Side-chain choices in a minibinder for acetyl-CoA carboxylase

An arginine stands out at this site on acetyl-CoA carboxylase, the enzyme that makes malonyl-CoA for fatty acid synthesis. Its charged side chain projects from a loop beside a methionine and a proline.

The target sequence: MEIKARMPGKVEAINVNVGDKVEKGQKVIVCEAMKMKNPIPSPCDGTVTAIKVVAGARINAGDVLLIIE

The starting binder, 92 residues long: SSPMEIEYLETVNKADLAMFKMMLSQILRKVGEGQKIEEVMKADAKGLLAVVKKLMKRKAYREHAKNLEDLKISLEFQLKEEAEVAAAKAAQ

A model of the two together, with the target as the first chain:
Amino acid sequence: MEIKARMPGKVEAINVNVGDKVEKGQKVIVCEAMKMKNPIPSPCDGTVTAIKVVAGARINAGDVLLIIE
Amino acid sequence: SSPMEIEYLETVNKADLAMFKMMLSQILRKVGEGQKIEEVMKADAKGLLAVVKKLMKRKAYREHAKNLEDLKISLEFQLKEEAEVAAAKAAQ
């Protein structure tokens, strides 16, 4: 399950590490756009298998941020 | 797309649309066109994109051009995702 950026902005915080188990609804990453912080929930229970970005990175809509399996 | 992915996308699309409306409403207030907020709050993603495109052509919104462009990009992405979700649901 790929978690994608929804709008241009930047990564504010990454609240997980690769290998972490996550629950549905758990906030895994926070993105900032237009000075608003948007926490992104996990869609499912699973394990973080990849993190494609770092905190502070600029992002565009459609960029893959992390993968939960 | 799995049923779980469809549910996720529908949830985030709905939440994102509400956020985009709030962001556009803030721009409308700053320019002194707060009377248009009612129209914005009633719009779907396609209607909201149409409003954003119209405002981008106006001199009054020149100082908000970057934010309006970001909203346009985001709404175009959401409309593409909404079309994908609709197609996946029709195939069920």
């Amino acid at each position: 399950m790929e978690i994608k950026a929804r709008m241009p902005g930047k990564v504010e915080a990454i609240n997980v590490n690769v290998g972490d188990k996550v629950e549905k609804g758990q906030k895994v990453i926070v993105c900032e756009a237009m000075k608003m912080k948007n926490p992104i929930p996990s869609p499912c229970d699973g394990t973080v298998t990849a993190i494609k970005v770092v905190a502070g990175a600029r992002i565009n809509a459609g960029d893959v941020l992390l993968i939960i399996e | 797309s799995s049923p779980m992915e469809i549910e996720y996308l529908e949830t985030v699309n709905k939440a994102d649309l509400a956020m985009f409306k709030m962001m556009l409403s803030q721009i409308l207030r700053k320019v002194g066109e707060g009377q248009k907020i009612e129209e914005v709050m009633k719009a779907d993603a396609k209607g909201l994109l149409a409003v954003v495109k119209k405002l981008m052509k106006r001199k009054a919104y020149r100082e908000h051009a970057k934010n309006l462009e970001d909203l346009k990009i985001s709404l175009e992405f959401q409309l593409k995702e909404e079309a994908e979700v609709a197609a996946a649901k029709a195939a069920q």

The binder meets that loop, target R6, M7 and P8, with helices 1 and 4. Each variant is made from the template, meaning the best design so far, and compared with it. The structures and binding outcomes described here are all computed predictions, not measurements.

1. Binder D70, in helix 4, rests against target P8, so how does predicted affinity change with D70N? It falls sharply, and no reliable bound arrangement emerges. The mutation removes a negative charge with little change in size, which suggests that the charge matters, although the proline contact does not explain why.

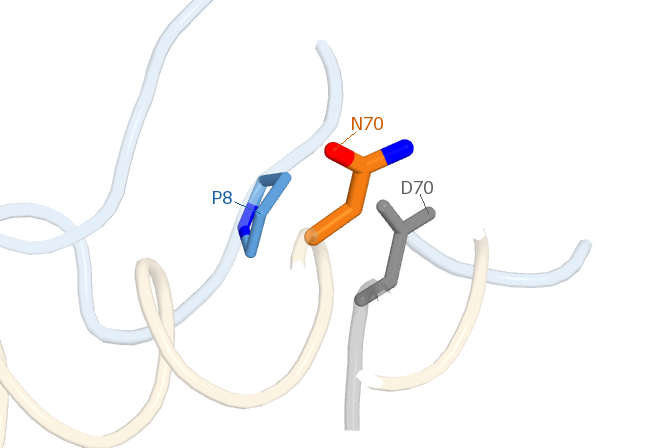
D70N laid onto the template's pose, with the old side chain gray, the new one orange and target P8 blue. Each close-up shows one of several predicted models, with close polar atoms joined by dashes; the text follows the consensus of the predictions, so the two can differ.

2. Does binding shift with S74T, where the binder's helix 4 serine touches target M7? Predicted binding shifts downward. Threonine keeps that contact, and binder D70 reaches target M34, but binder M23 leaves target M7 and binder N67 leaves target M34. The added methyl group may crowd the packing around these methionines.

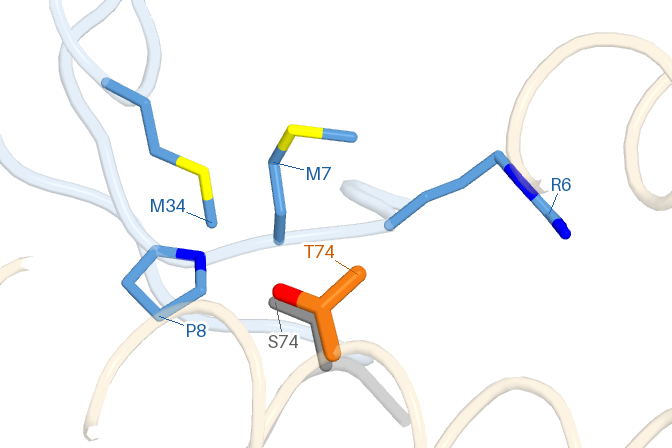
S74T with target R6, M7, P8 and M34.

3. Binder V12, in helix 1, lies against target R6, so would binding suffer with V12I? Yes, it is predicted to suffer badly, and the complex cannot be modelled with confidence. A larger side chain that still branches next to the backbone may fit poorly beside the arginine.

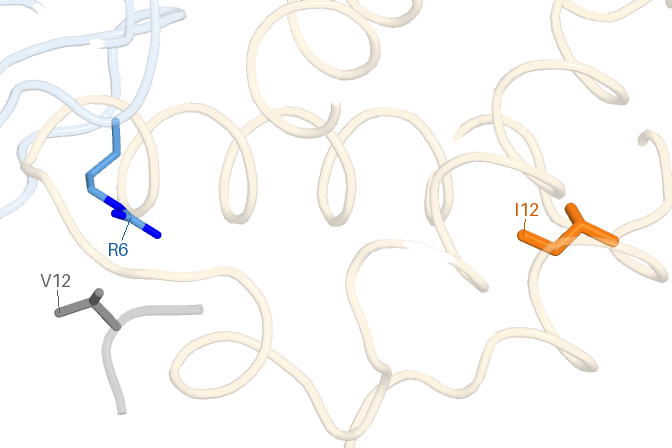
V12I laid onto the template's pose, beside target R6.

4. What happens to predicted affinity with Y8M, which replaces a binder helix 1 ring lying on target M1 and P43? It drops. Methionine touches the same residues, so the contacts alone do not explain the loss, but a flat, rigid ring plausibly covers this patch better than a flexible chain.

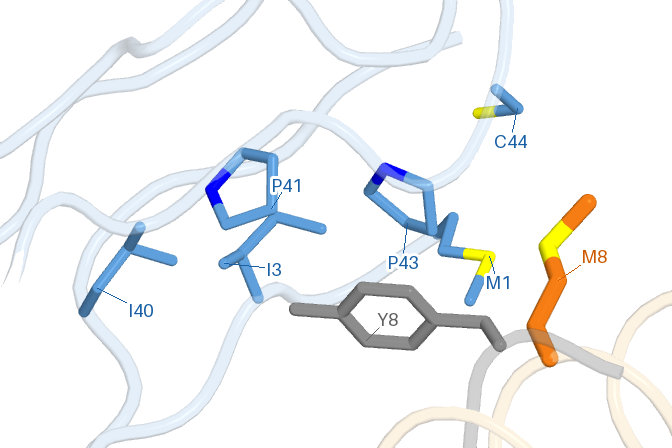
Y8M with target M1, I3, I40, P41, P43 and C44.

5. Which way, if any, does binding move with S74E, at the binder serine beside target M7? It moves far downward in the prediction, leaving the binder's placement uncertain. Glutamate probably brings both unwelcome bulk and a charge that is costly to bury against methionine.

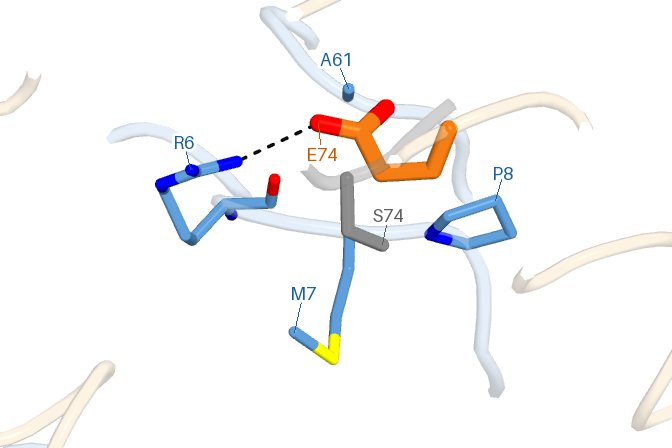
S74E with target R6, M7, P8 and A61.

6. Would binding suffer if S74Y replaced that same serine against target M7? Yes, predicted binding weakens. Tyrosine touches target M7, P8 and M34, and binder Y8 gains a hydrogen bond to the target P41 backbone. However, binder M23, D70 and F77 lose touch with target M7, P8 and G62, respectively. The large ring seems to win its contacts at its neighbors' expense.

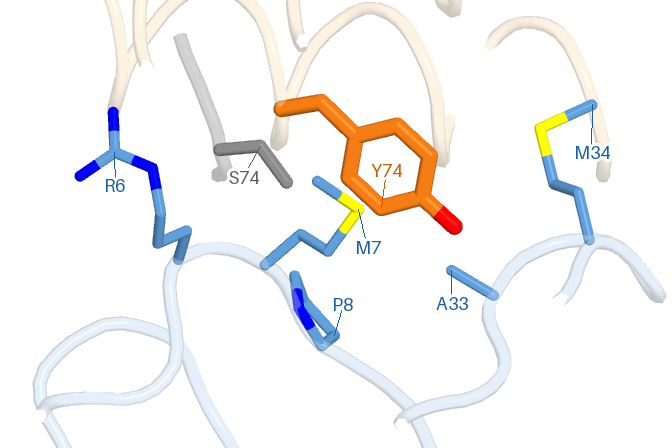
S74Y with target R6, M7, P8, A33 and M34.

7. How does predicted affinity respond to V12M, at the binder valine touching target R6? It rises greatly, and this variant becomes the template. Methionine spans target R6 and P41, binder Y8 meets target P41 and hydrogen-bonds to its backbone, and binder M4 reaches target P43. Binder M23 and N67 give up contacts with target methionines. A long, unbranched chain likely offers a reach that valine and isoleucine lack.

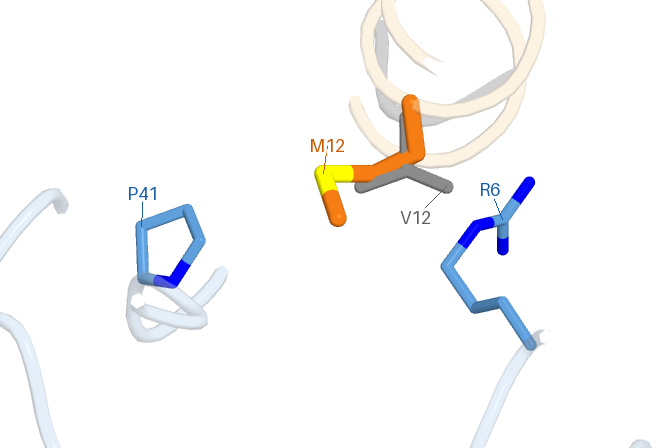
V12M with target R6 and P41.

8. Binder F20, in helix 1, now sits against target M7 and M34, so does F20M shift binding? Predicted binding shifts steeply downward, with no dependable model of the complex. Methionine may fit this spot poorly in this template, but the cause is unclear, and the result does not prove that a ring is required.

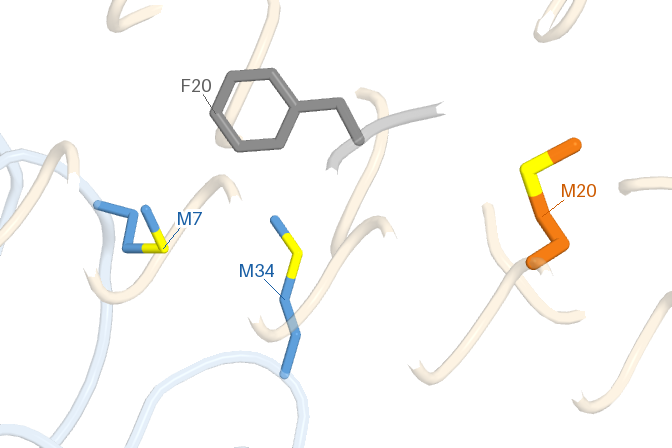
F20M laid onto the template's pose, beside target M7 and M34.

9. Would I73F hurt binding, given that binder I73 in helix 4 leans on target P8? Yes, modelled binding suffers. Phenylalanine finds no lasting target contact. Binder M23 and N67 regain their methionine contacts, while binder M4 loses target P43 and binder F20 loses target M34. In this template the ring apparently cannot settle onto the proline.

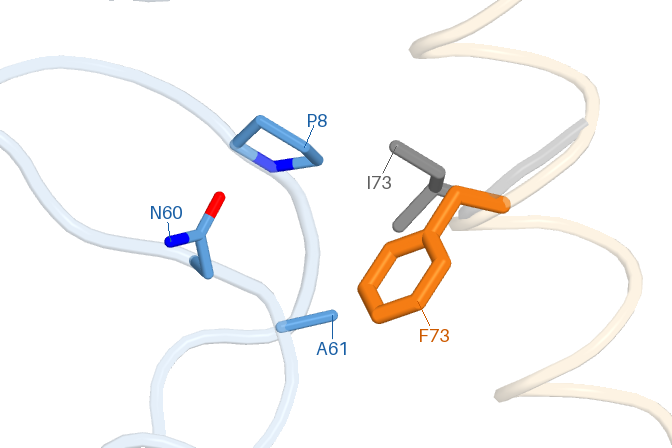
I73F with target P8, N60 and A61.

10. What does K66V do to predicted affinity, when binder K66 in helix 4 has no consistent target contact? It lowers it sharply, and no convincing bound structure results. Interface contacts do not explain this. Valine favors helices less than lisine's unbranched side chain does, so the damage may lie within the binder.

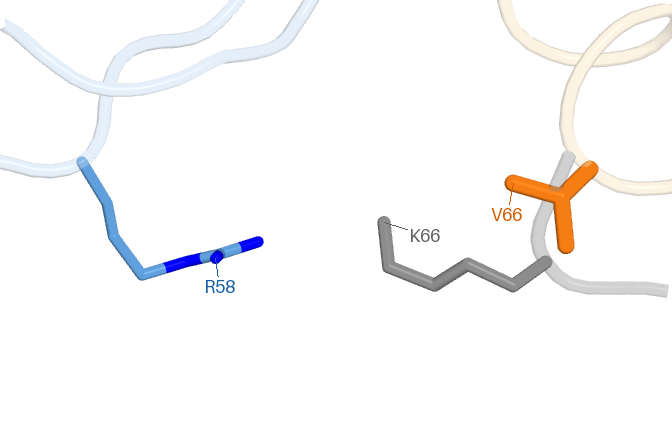
K66V with target R58.

11. Binder F77, in helix 4, covers target R6, A61 and G62, so how does binding shift with F77Y? It is predicted to shift far downward, and the binder has no well-defined position. Tyrosine adds only a hydroxyl, which suggests that this niche lacks either room or a hydrogen-bond partner for it.

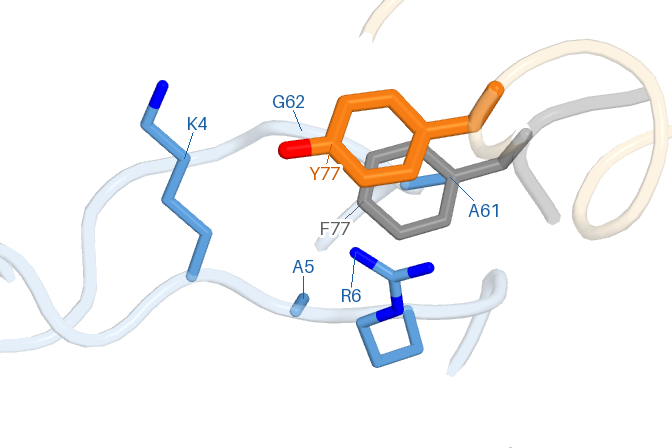
F77Y with target K4, A5, R6, A61 and G62.

12. Would binding suffer with S74G, which removes the binder side chain touching target M7? No, predicted binding improves, and the mutation joins V12M in the template. Glycine only grazes target R6, M7 and P8. Binder E7 forms a salt bridge with target K24, and binder M12 and M22 reach target I40 and M36, respectively, though binder M19 leaves target M7 and binder F20 leaves target M34. Since every larger replacement fares worse, glycine probably helps by giving the loop room.

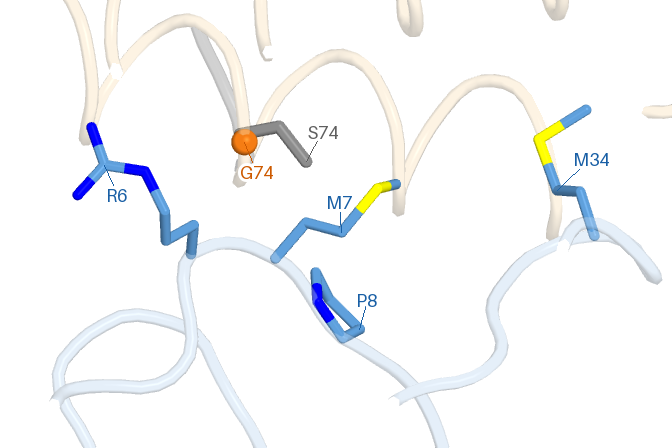
S74G with target R6, M7, P8 and M34.

13. On this template, with binder D70 still against target P8, how does D70N change predicted affinity? It falls steeply again. Asparagine keeps the proline contact, but the salt bridge to target K24 disappears, as do the contacts of binder M4 with target C44 and binder M12 with target I40. The repeated loss points to a role for the negative charge, perhaps an indirect one.

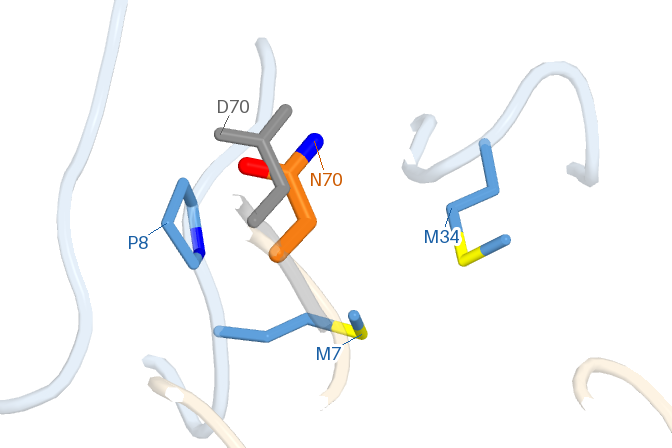
D70N with target M7, P8 and M34.

14. Does binding move with L71H, where the binder's helix 4 leucine meets target M34? Computed binding moves downward. Histidine still touches that methionine. Binder D16 and M19 gain target M7 and binder F20 regains target M34, while binder M12, M19 and M23 lose target I40, N38 and M7, respectively. A polar ring is likely a poorer partner for methionine than leucine is.

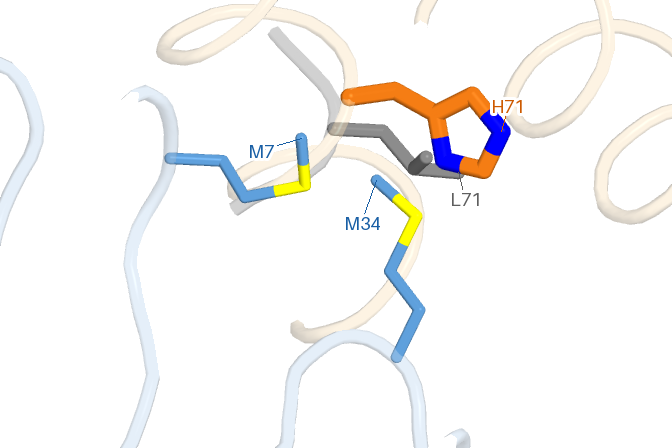
L71H with target M7 and M34.

15. Binder Y8 now touches target M1, P41 and P43 and hydrogen-bonds to the P41 backbone, so would Y8M harm binding? Yes, the predicted harm is large. Methionine reaches target P43 and C44 but makes no such hydrogen bond, and binder M4, E5 and M12 also shed contacts. The missing bond may explain why this mutation costs more here than in the starting design.

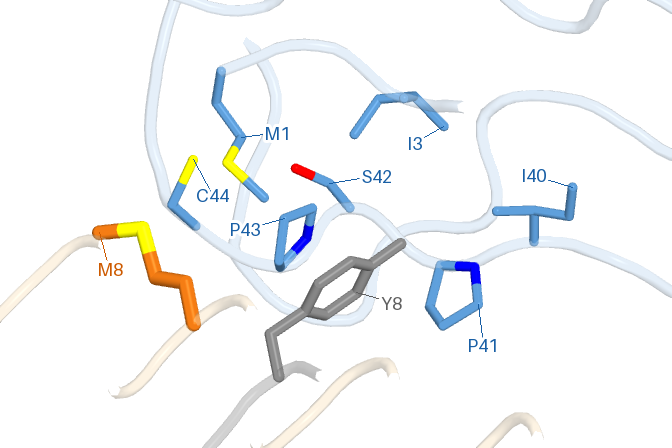
Y8M with target M1, I3, I40, P41, S42, P43 and C44.

16. What becomes of predicted affinity with N13H, which replaces a binder helix 1 asparagine hydrogen-bonded to target R6? It rises, and the mutation is carried into the template. Histidine only brushes the arginine, and binder M12 loses target I40. The contacts do not account for the gain, though the hydrogen bond appears dispensable.

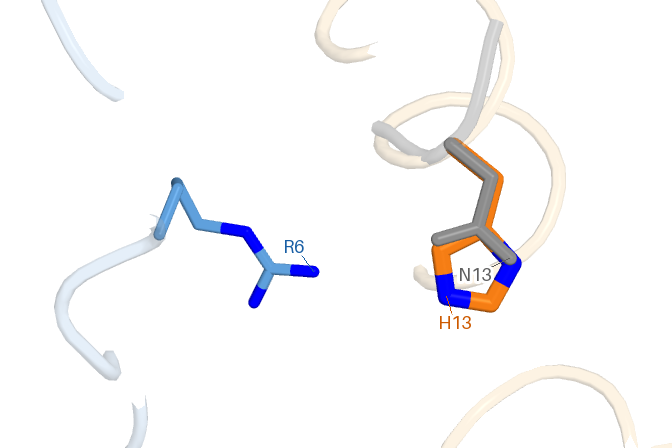
N13H with target R6.

17. With G74 and H13 now in the binder, does I73F shift binding at the isoleucine resting on target P8? Predicted binding stays about level, so the template keeps isoleucine. This time phenylalanine does lie on the proline, binder F77 reaches target K4, and binder K66 is no longer near the like-charged target R58. The neighboring glycine may help the ring fit, but no variant separates that effect from the histidine's.

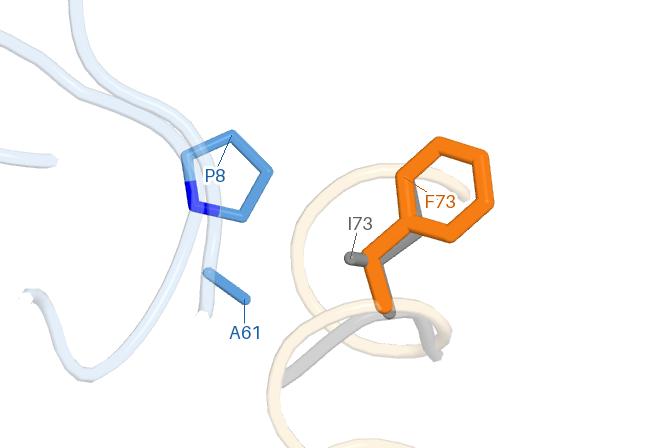
I73F with target P8 and A61.

18. Would binding suffer with F20S, where the binder's ring now touches only target M7? No, it is expected to hold roughly steady, and the template stays unchanged. Serine makes no persistent target contact, while binder M4 gains target P43 and binder M19 gains target M36, which may compensate. The earlier F20M result comes from a different template, so this position's tolerance may depend on its surroundings.

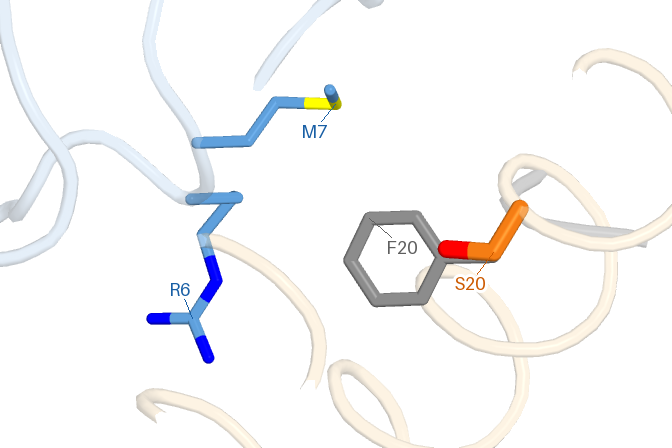
F20S with target R6 and M7.

The best design overall carries V12M, N13H and S74G. It is predicted to bind far better than the start, and its interface is modelled with confidence.

Its sequence: SSPMEIEYLETMHKADLAMFKMMLSQILRKVGEGQKIEEVMKADAKGLLAVVKKLMKRKAYREHAKNLEDLKIGLEFQLKEEAEVAAAKAAQ

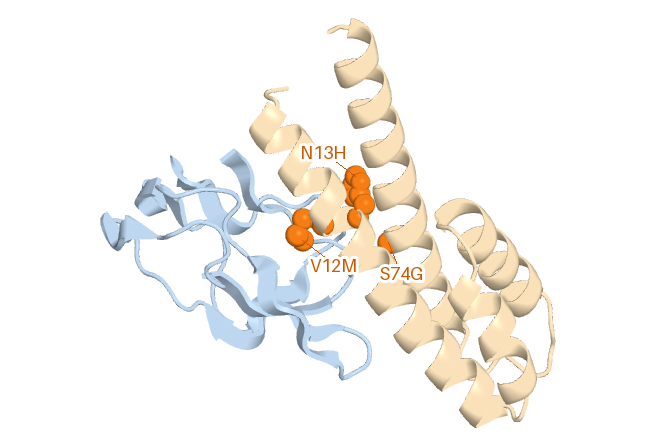
The whole final complex, with the target pale blue, the binder pale orange and the side chains that differ from the start as orange spheres.

The predictions favor a binder that surrounds target R6 with both charge and nonpolar surface. Acidic D16 and E81 supply salt bridges, though neither is varied here, while a long, unbranched M12 and the plain phenyl ring of F77 lie against the arginine. Histidine is preferred to asparagine at nearby binder position 13. Further along helix 1, position 8 is best served by tyrosine, which covers target P41 and P43 and hydrogen-bonds to the backbone.

Around target M7, P8 and M34, the predictions favor glycine at binder position 74, aspartate at 70 and nonpolar leucine at 71. Binder I73 and F20 are the safer choices at their positions, since replacements at best match them and sometimes fare worse. The changes to avoid in the binder, by these predictions, are bulk or charge at 74, isoleucine at 12, methionine at 8, a hydroxyl on the ring at 77, asparagine at 70, histidine at 71 and valine at 66.